Client: Which surface of the target does this nanobody cover? The target is an HNH domain-containing protein from a Crocinitomicaceae bacterium.

Target sequence: MKFCELCQREKKLTFHHLIPKKNHKIKYIKKRFSSIDLNTYGIMTCIDCHKMIHKLIPHKLLALEYNSKEKLINHPELEKFIIWVRLQTKKVK

Starting nanobody: EVQLVESGGGVVQPGGSLRLSCVASRIIVRDNRMAWYRQTPGNQRDWLATILIGGIPNYADSVKGRFTVSRDNAKNTVYLQMNSLRPEDTALYYCRDNTNGYWGQGTLVTVSS

In silico complex, binder last:
Amino acid sequence: MKFCELCQREKKLTFHHLIPKKNHKIKYIKKRFSSIDLNTYGIMTCIDCHKMIHKLIPHKLLALEYNSKEKLINHPELEKFIIWVRLQTKKVK
Amino acid sequence: EVQLVESGGGVVQPGGSLRLSCVASRIIVRDNRMAWYRQTPGNQRDWLATILIGGIPNYADSVKGRFTVSRDNAKNTVYLQMNSLRPEDTALYYCRDNTNGYWGQGTLVTVSS
């Protein structure tokens, strides 16, 4: 039994890197997150939520502005999606 | 003007429980992302929990399993139930409207024997 950290539906989960791998070498990221293993810094989400994160938020903005669970769940369009997806009785495309 | 008024702080022994309340005015709790933070002297405010507009709770790893965020929409109030309290939970606790950026004044929680 596994629940998505965003929508909290019971689903098969994927790992979302809170800071995308392509951005790990940015000087700001290296300095600010120097004590964290970025390869394991992430959350477990269902594929619907994971895809929506990347549809809504470019990699650079993820790394700079939405680089924690706290900040990510404050994204208003992601929140709208989460509310909507919980109301669906069928698989979301 | 928007006001967020926290209450329920106090002194409690380790292992104890407290329930914090945040009563809102001029905003509707049901329609906003509401969150709890805490701060110790000399440190930045730490995020603890958020309850999304749909009522979905989210927690920082450090408090997951011990703290529960909830709301009572009829009372326009957000709660933070804190269980298994530890001395390191001693802090000033803030309610925040994360949709609009409003902060409460804070309520002090002290955990000591």

Consultant: It covers a helical surface running from K69 to R86, plus a neighbouring patch around Q8. The binder's CDR2 reaches both areas, while its R33 in CDR1, N98 in CDR3 and framework residues Y37 and W47 meet the helices. Numbering is sequential along each chain. Every structure and outcome here is computed, so treat each as a plausible estimate rather than a measurement.

Client: What happens with I to P at position 56 of the binder?

Consultant: I56, in CDR2, rests against the target's Q8 and R86. With proline, predicted binding is greatly reduced. The design has no reliable placement on the target, perhaps because proline has less reach and constrains the backbone.

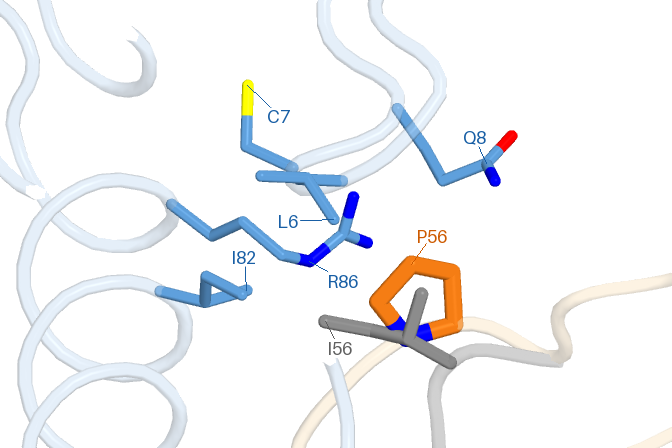
I to P at position 56 near target Q8 and R86, with the old side chain gray, the new one orange and target residues blue. Each close-up shows one of several predicted models, with close polar atoms joined by dashes; some don't hold up in repeat predictions, and the text doesn't count them.

Client: And I to Y at position 56?

Consultant: This replaces the same isoleucine beside target Q8 and R86. The design is far inferior to the start by the score, and its contacts are uncertain. A broad, rigid ring may not fit where an aliphatic chain does.

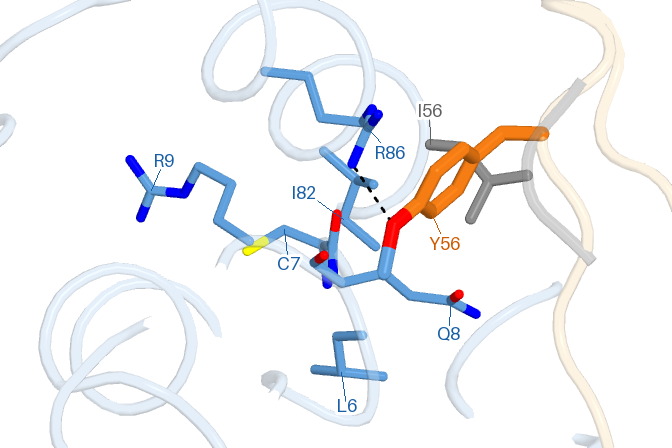
I to Y at position 56, with target Q8, R9 and R86.

Client: What about R to P at position 33?

Consultant: The binder's R33 forms a salt bridge with target E79, hydrogen bonds to the backbone of target N74 and lies against both. With proline, the modelled interface deteriorates sharply, leaving no trustworthy pose. Proline supplies neither the charge nor the hydrogen bond donors, which probably matters.

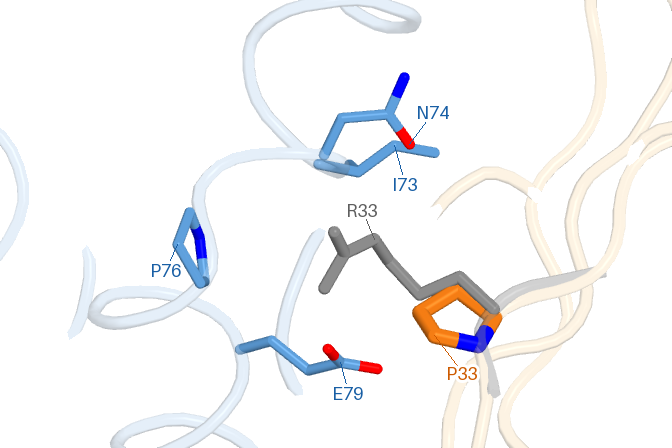
R to P at position 33, overlaid on the earlier pose, with target N74 and E79.

Client: How does I to A at position 56 fare?

Consultant: It trims the side chain that touches target Q8 and R86. By the score, this is far inferior to the start. No dependable arrangement emerges, and a methyl group may be too small to maintain the packing.

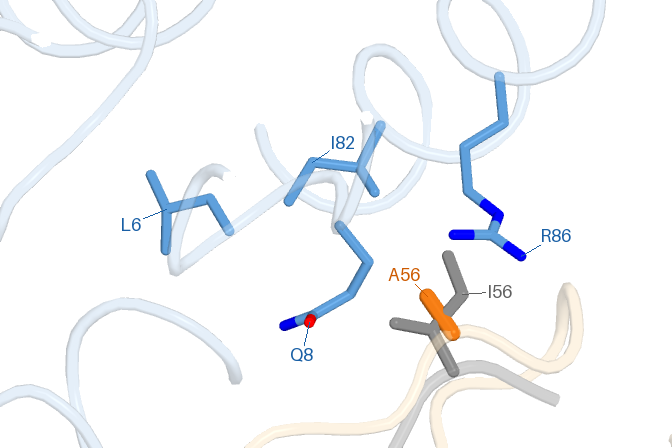
I to A at position 56, with target Q8, I82 and R86.

Client: And R to N at position 33?

Consultant: Again the substitution removes the arginine that meets target N74 and E79. Predicted binding is much reduced, and the binder's placement is doubtful. Asparagine can hydrogen bond, but it is short and neutral, so polarity alone seems insufficient.

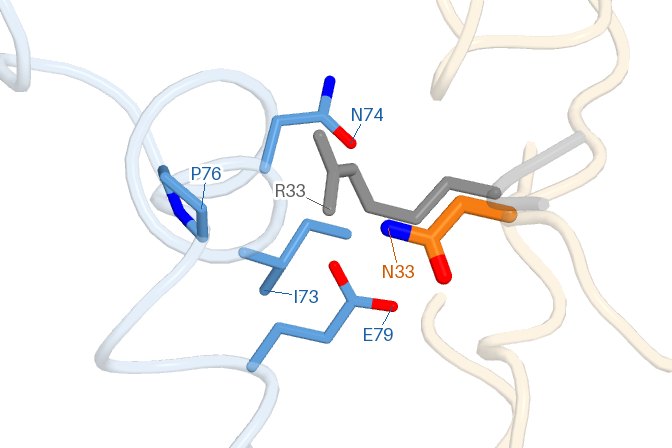
R to N at position 33, with target N74, P76 and E79.

Client: What does L to I at position 52 do?

Consultant: L52, in CDR2, leans on target E79. The modelled interface improves, and this design becomes the running best. Isoleucine touches the same residue, so the contacts don't explain the gain. Branching nearer the backbone might steady this part of CDR2.

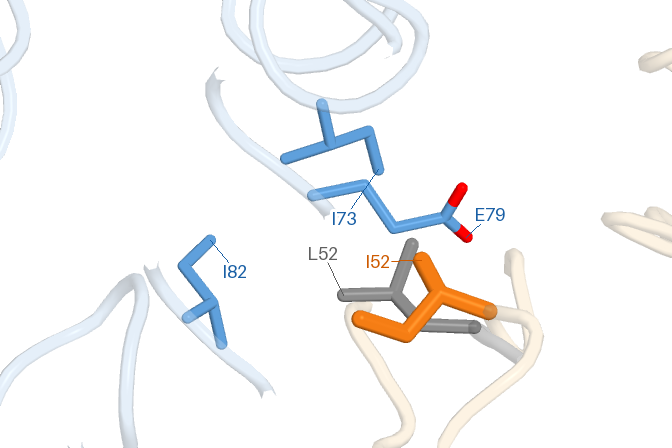
L to I at position 52, with target I73, E79 and I82.

Client: With I52 carried forward, what about T to D at position 50?

Consultant: T50, in CDR2, sits against target I73. The design is far inferior to the running best by the score and cannot be positioned with confidence. Burying a carboxylate beside a hydrophobic side chain is probably costly.

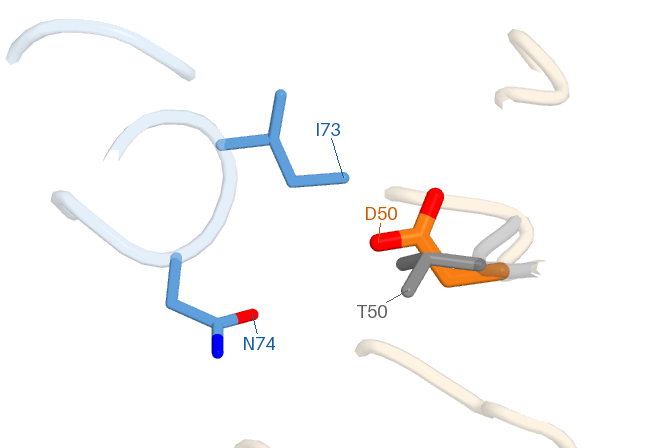
T to D at position 50, overlaid on the earlier pose, with target I73 and N74.

Client: What comes of R to W at position 33?

Consultant: Arginine here links target N74 and E79. With tryptophan, predicted binding is heavily reduced, and no new contacts can be trusted. Bulk apparently cannot stand in for a flexible, positively charged side chain.

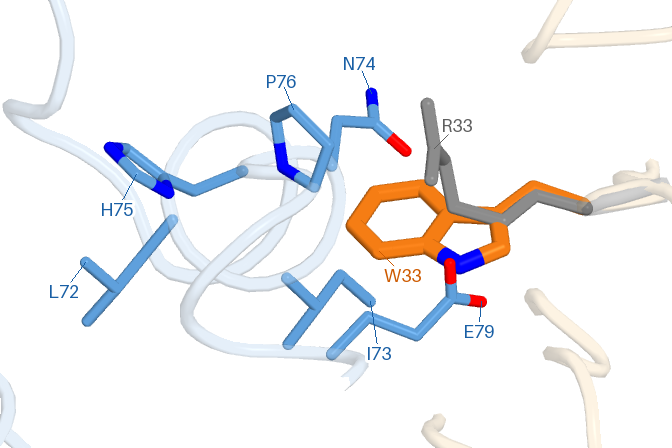
R to W at position 33, overlaid on the earlier pose, with target N74 and E79.

Client: And G to L at position 54?

Consultant: G54, in CDR2, only grazes target I83. The modelled interface deteriorates. Leucine does settle against I83, so the cost may lie in crowding or loop strain, though the contacts leave that open.

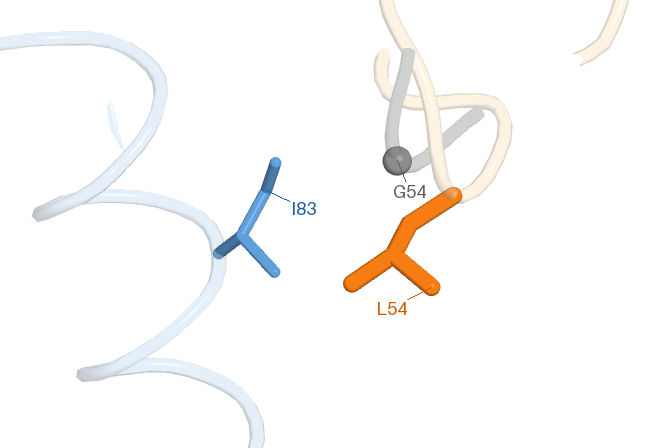
G to L at position 54, with target I83.

Client: How about I to R at position 52?

Consultant: The binder's I52 lies against target E79. This design is far inferior by the score. Despite the opposite charge nearby, it has no convincing pose, possibly because arginine is too long and polar for the space.

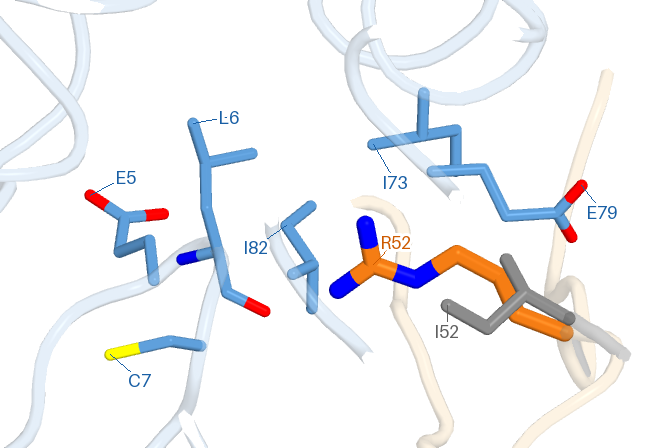
I to R at position 52, overlaid on the earlier pose, with target I73, E79 and I82.

Client: And I to R at position 56?

Consultant: The isoleucine being replaced contacts target Q8 and R86. Predicted binding is strongly reduced, with the placement left uncertain. A long, positive side chain may fit poorly and be repelled by R86.

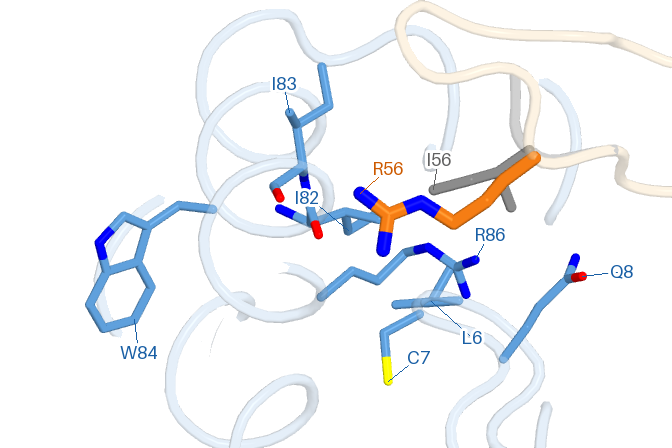
I to R at position 56, overlaid on the earlier pose, with target Q8 and R86.

Client: What happens with I to L at position 56?

Consultant: This rearranges the side chain beside target Q8 and R86. The design is superior by the score, so L56 joins I52 in the running best. Leucine keeps both contacts and also reaches target C7. The site seems to favor a medium aliphatic group, with leucine's shape fitting better.

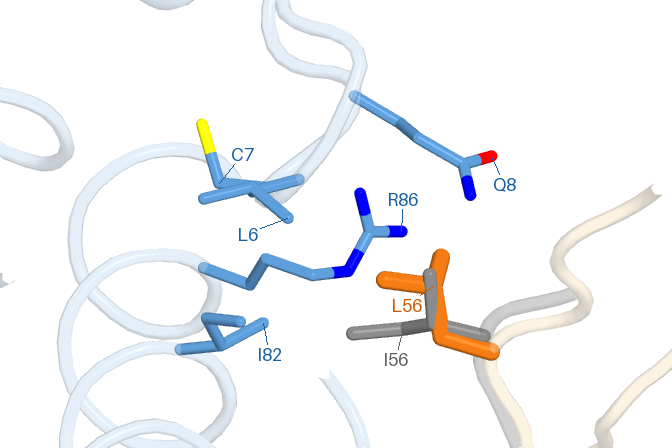
I to L at position 56, with target C7, Q8 and R86.

Client: What about N to Y at position 58?

Consultant: In the running best, N58 of CDR2 touches target I73. Predicted binding is improved, and Y58 is carried forward. Tyrosine retains I73, lies against target L6 and hydrogen bonds to the L6 backbone, while the binder's L56 loses its contact with target C7. Bridging the helical surface and the neighbouring loop likely outweighs that loss.

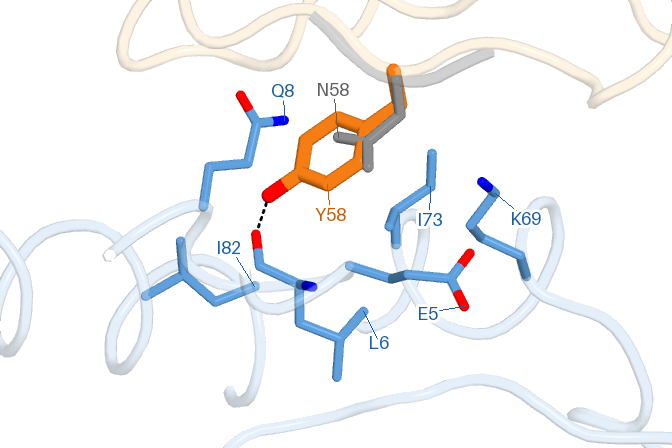
N to Y at position 58, with target L6, K69 and I73.

Client: And I to V at position 53?

Consultant: I53, in CDR2, rests on target E79 and hydrogen bonds to it through its own backbone. Predicted binding is essentially unchanged, so I53 stays. Valine keeps both interactions and also touches target I83. The backbone bond may matter more than the choice between these similar side chains.

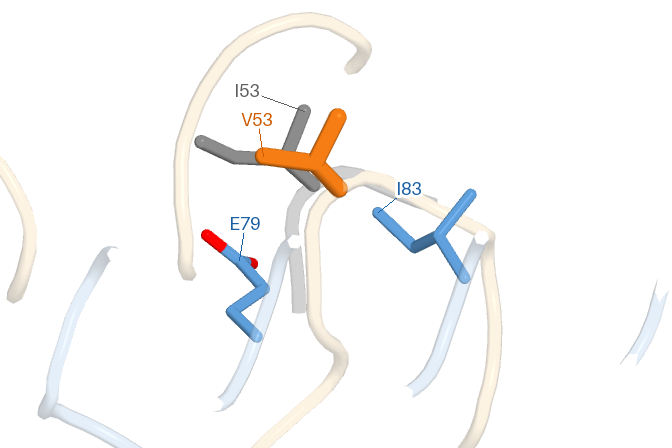
I to V at position 53, with target E79 and I83.

Client: How does I to R at position 52 fare with L56 and Y58 present?

Consultant: I52 still sits against target E79. The modelled interface deteriorates severely. Here arginine forms a salt bridge with E79, hydrogen bonds to the backbone of target I73 and touches both, while the binder's R33 gains a hydrogen bond to target N74. These gains don't explain the result, but burying a large charged group may cost more than they return.

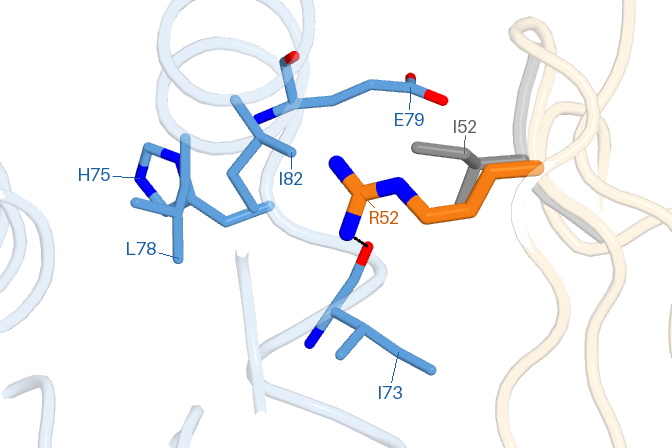
I to R at position 52, with target I73, L78 and E79.

Client: What does G to A at position 54 do?

Consultant: The glycine lightly brushes target E79 and I83. The design is about level by the score, and G54 remains. Alanine contacts I83 and makes a backbone hydrogen bond to E79. Elsewhere, binder Y58 reaches target Q8, and binder R33 reaches target P76 but loses its bond to the N74 backbone and its packing against E79. The changes plausibly cancel.

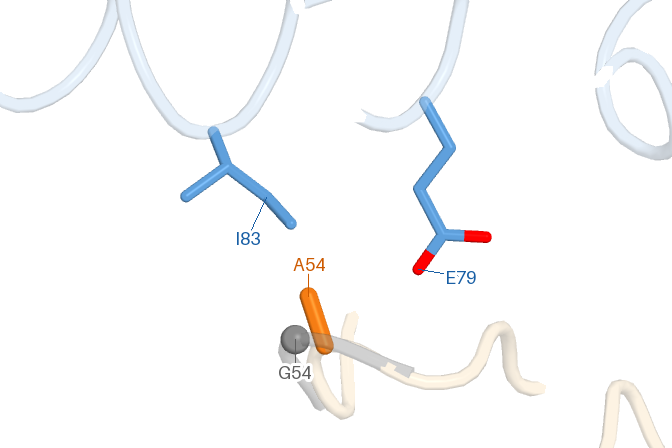
G to A at position 54, with target E79 and I83.

Client: And Y to R at position 58?

Consultant: The binder's Y58 spans target L6 and I73 and bonds to the L6 backbone. Predicted binding is greatly reduced, with no credible placement. Arginine probably suits these hydrophobic neighbours less well than an uncharged ring.

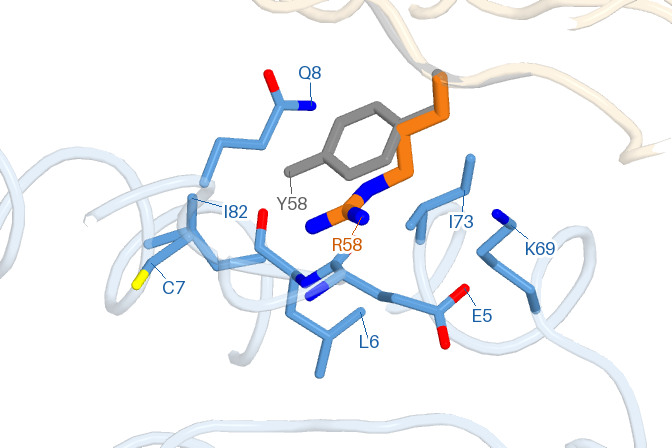
Y to R at position 58, overlaid on the earlier pose, with target L6 and I73.

Client: What about T to D at position 50 in the current running best?

Consultant: Threonine still meets target I73. By the score, the design is far inferior. Aspartate keeps that contact and hydrogen bonds to target N74, and binder R33 gains a bond to N74 too. Presumably these cannot repay stripping water from a charge beside I73.

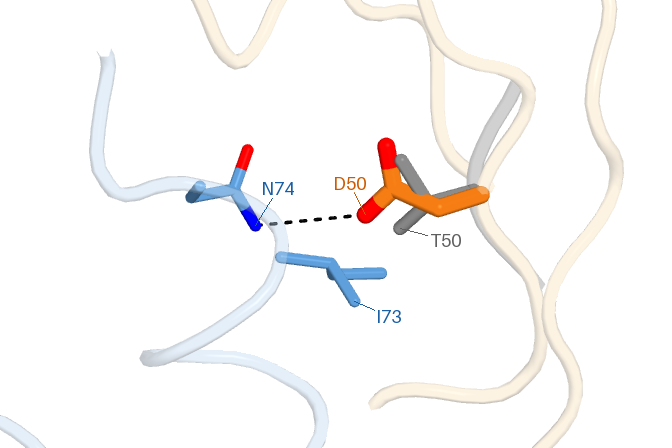
T to D at position 50, with target I73 and N74.

Client: How does N to D at position 98 compare?

Consultant: N98, in CDR3, lies against target N74. The modelled interface deteriorates, so N98 stays. Aspartate hardly reaches N74, although binder R33 gains a hydrogen bond to it. Since the sizes are similar, the added charge or lost amide donor is the likely cause.

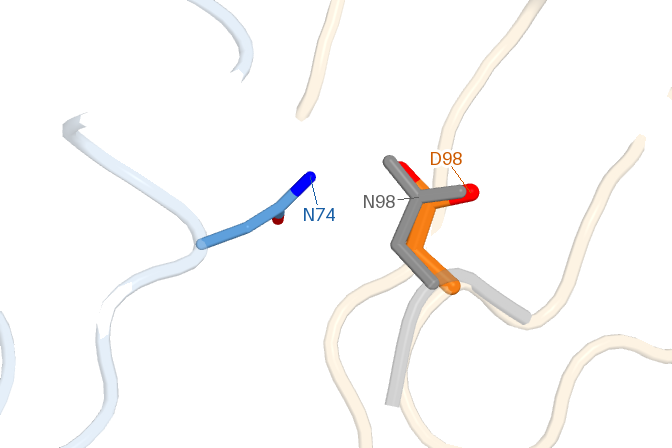
N to D at position 98, with target N74.

Client: Which design is best overall?

Consultant: It combines L to I at position 52, I to L at position 56 and N to Y at position 58, all in CDR2. It is far superior to the start by the score, and its interface is confidently predicted.

Final nanobody: EVQLVESGGGVVQPGGSLRLSCVASRIIVRDNRMAWYRQTPGNQRDWLATIIIGGLPYYADSVKGRFTVSRDNAKNTVYLQMNSLRPEDTALYYCRDNTNGYWGQGTLVTVSS

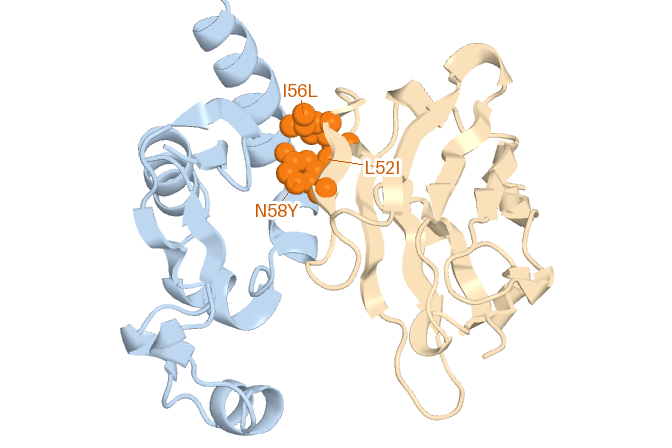
The whole final complex, with the target pale blue, the binder pale orange and side chains that differ from the start as orange spheres.

Client: So what does this target want from a binder?

Consultant: The predictions favor arginine at binder position 33, pairing with target E79 and the N74 backbone. In CDR2 they favor small, neutral threonine at 50 against target I73, isoleucine at 52 against E79, leucine at 56 against Q8 and R86, and tyrosine at 58 bridging L6 and I73. Position 53 accepts isoleucine or valine, 54 accepts glycine or alanine, and 98 prefers asparagine to aspartate.

The binder's Y37 hydrogen bonds to target E70, its W47 covers target K69, E70 and I73, and the backbones of its P57 and Y59 bond to target Q8 and K69, respectively. Binder D61 and K64 sit near like charges, target E5 and K69. None of these positions is varied, so their importance is untested.

The predictions argue against replacing R33, putting aspartate at 50 or arginine at 52, 56 or 58, enlarging 54 to leucine, or straying from a medium aliphatic side chain at 56. On this surface, fit appears to count for more than an extra hydrogen bond or salt bridge.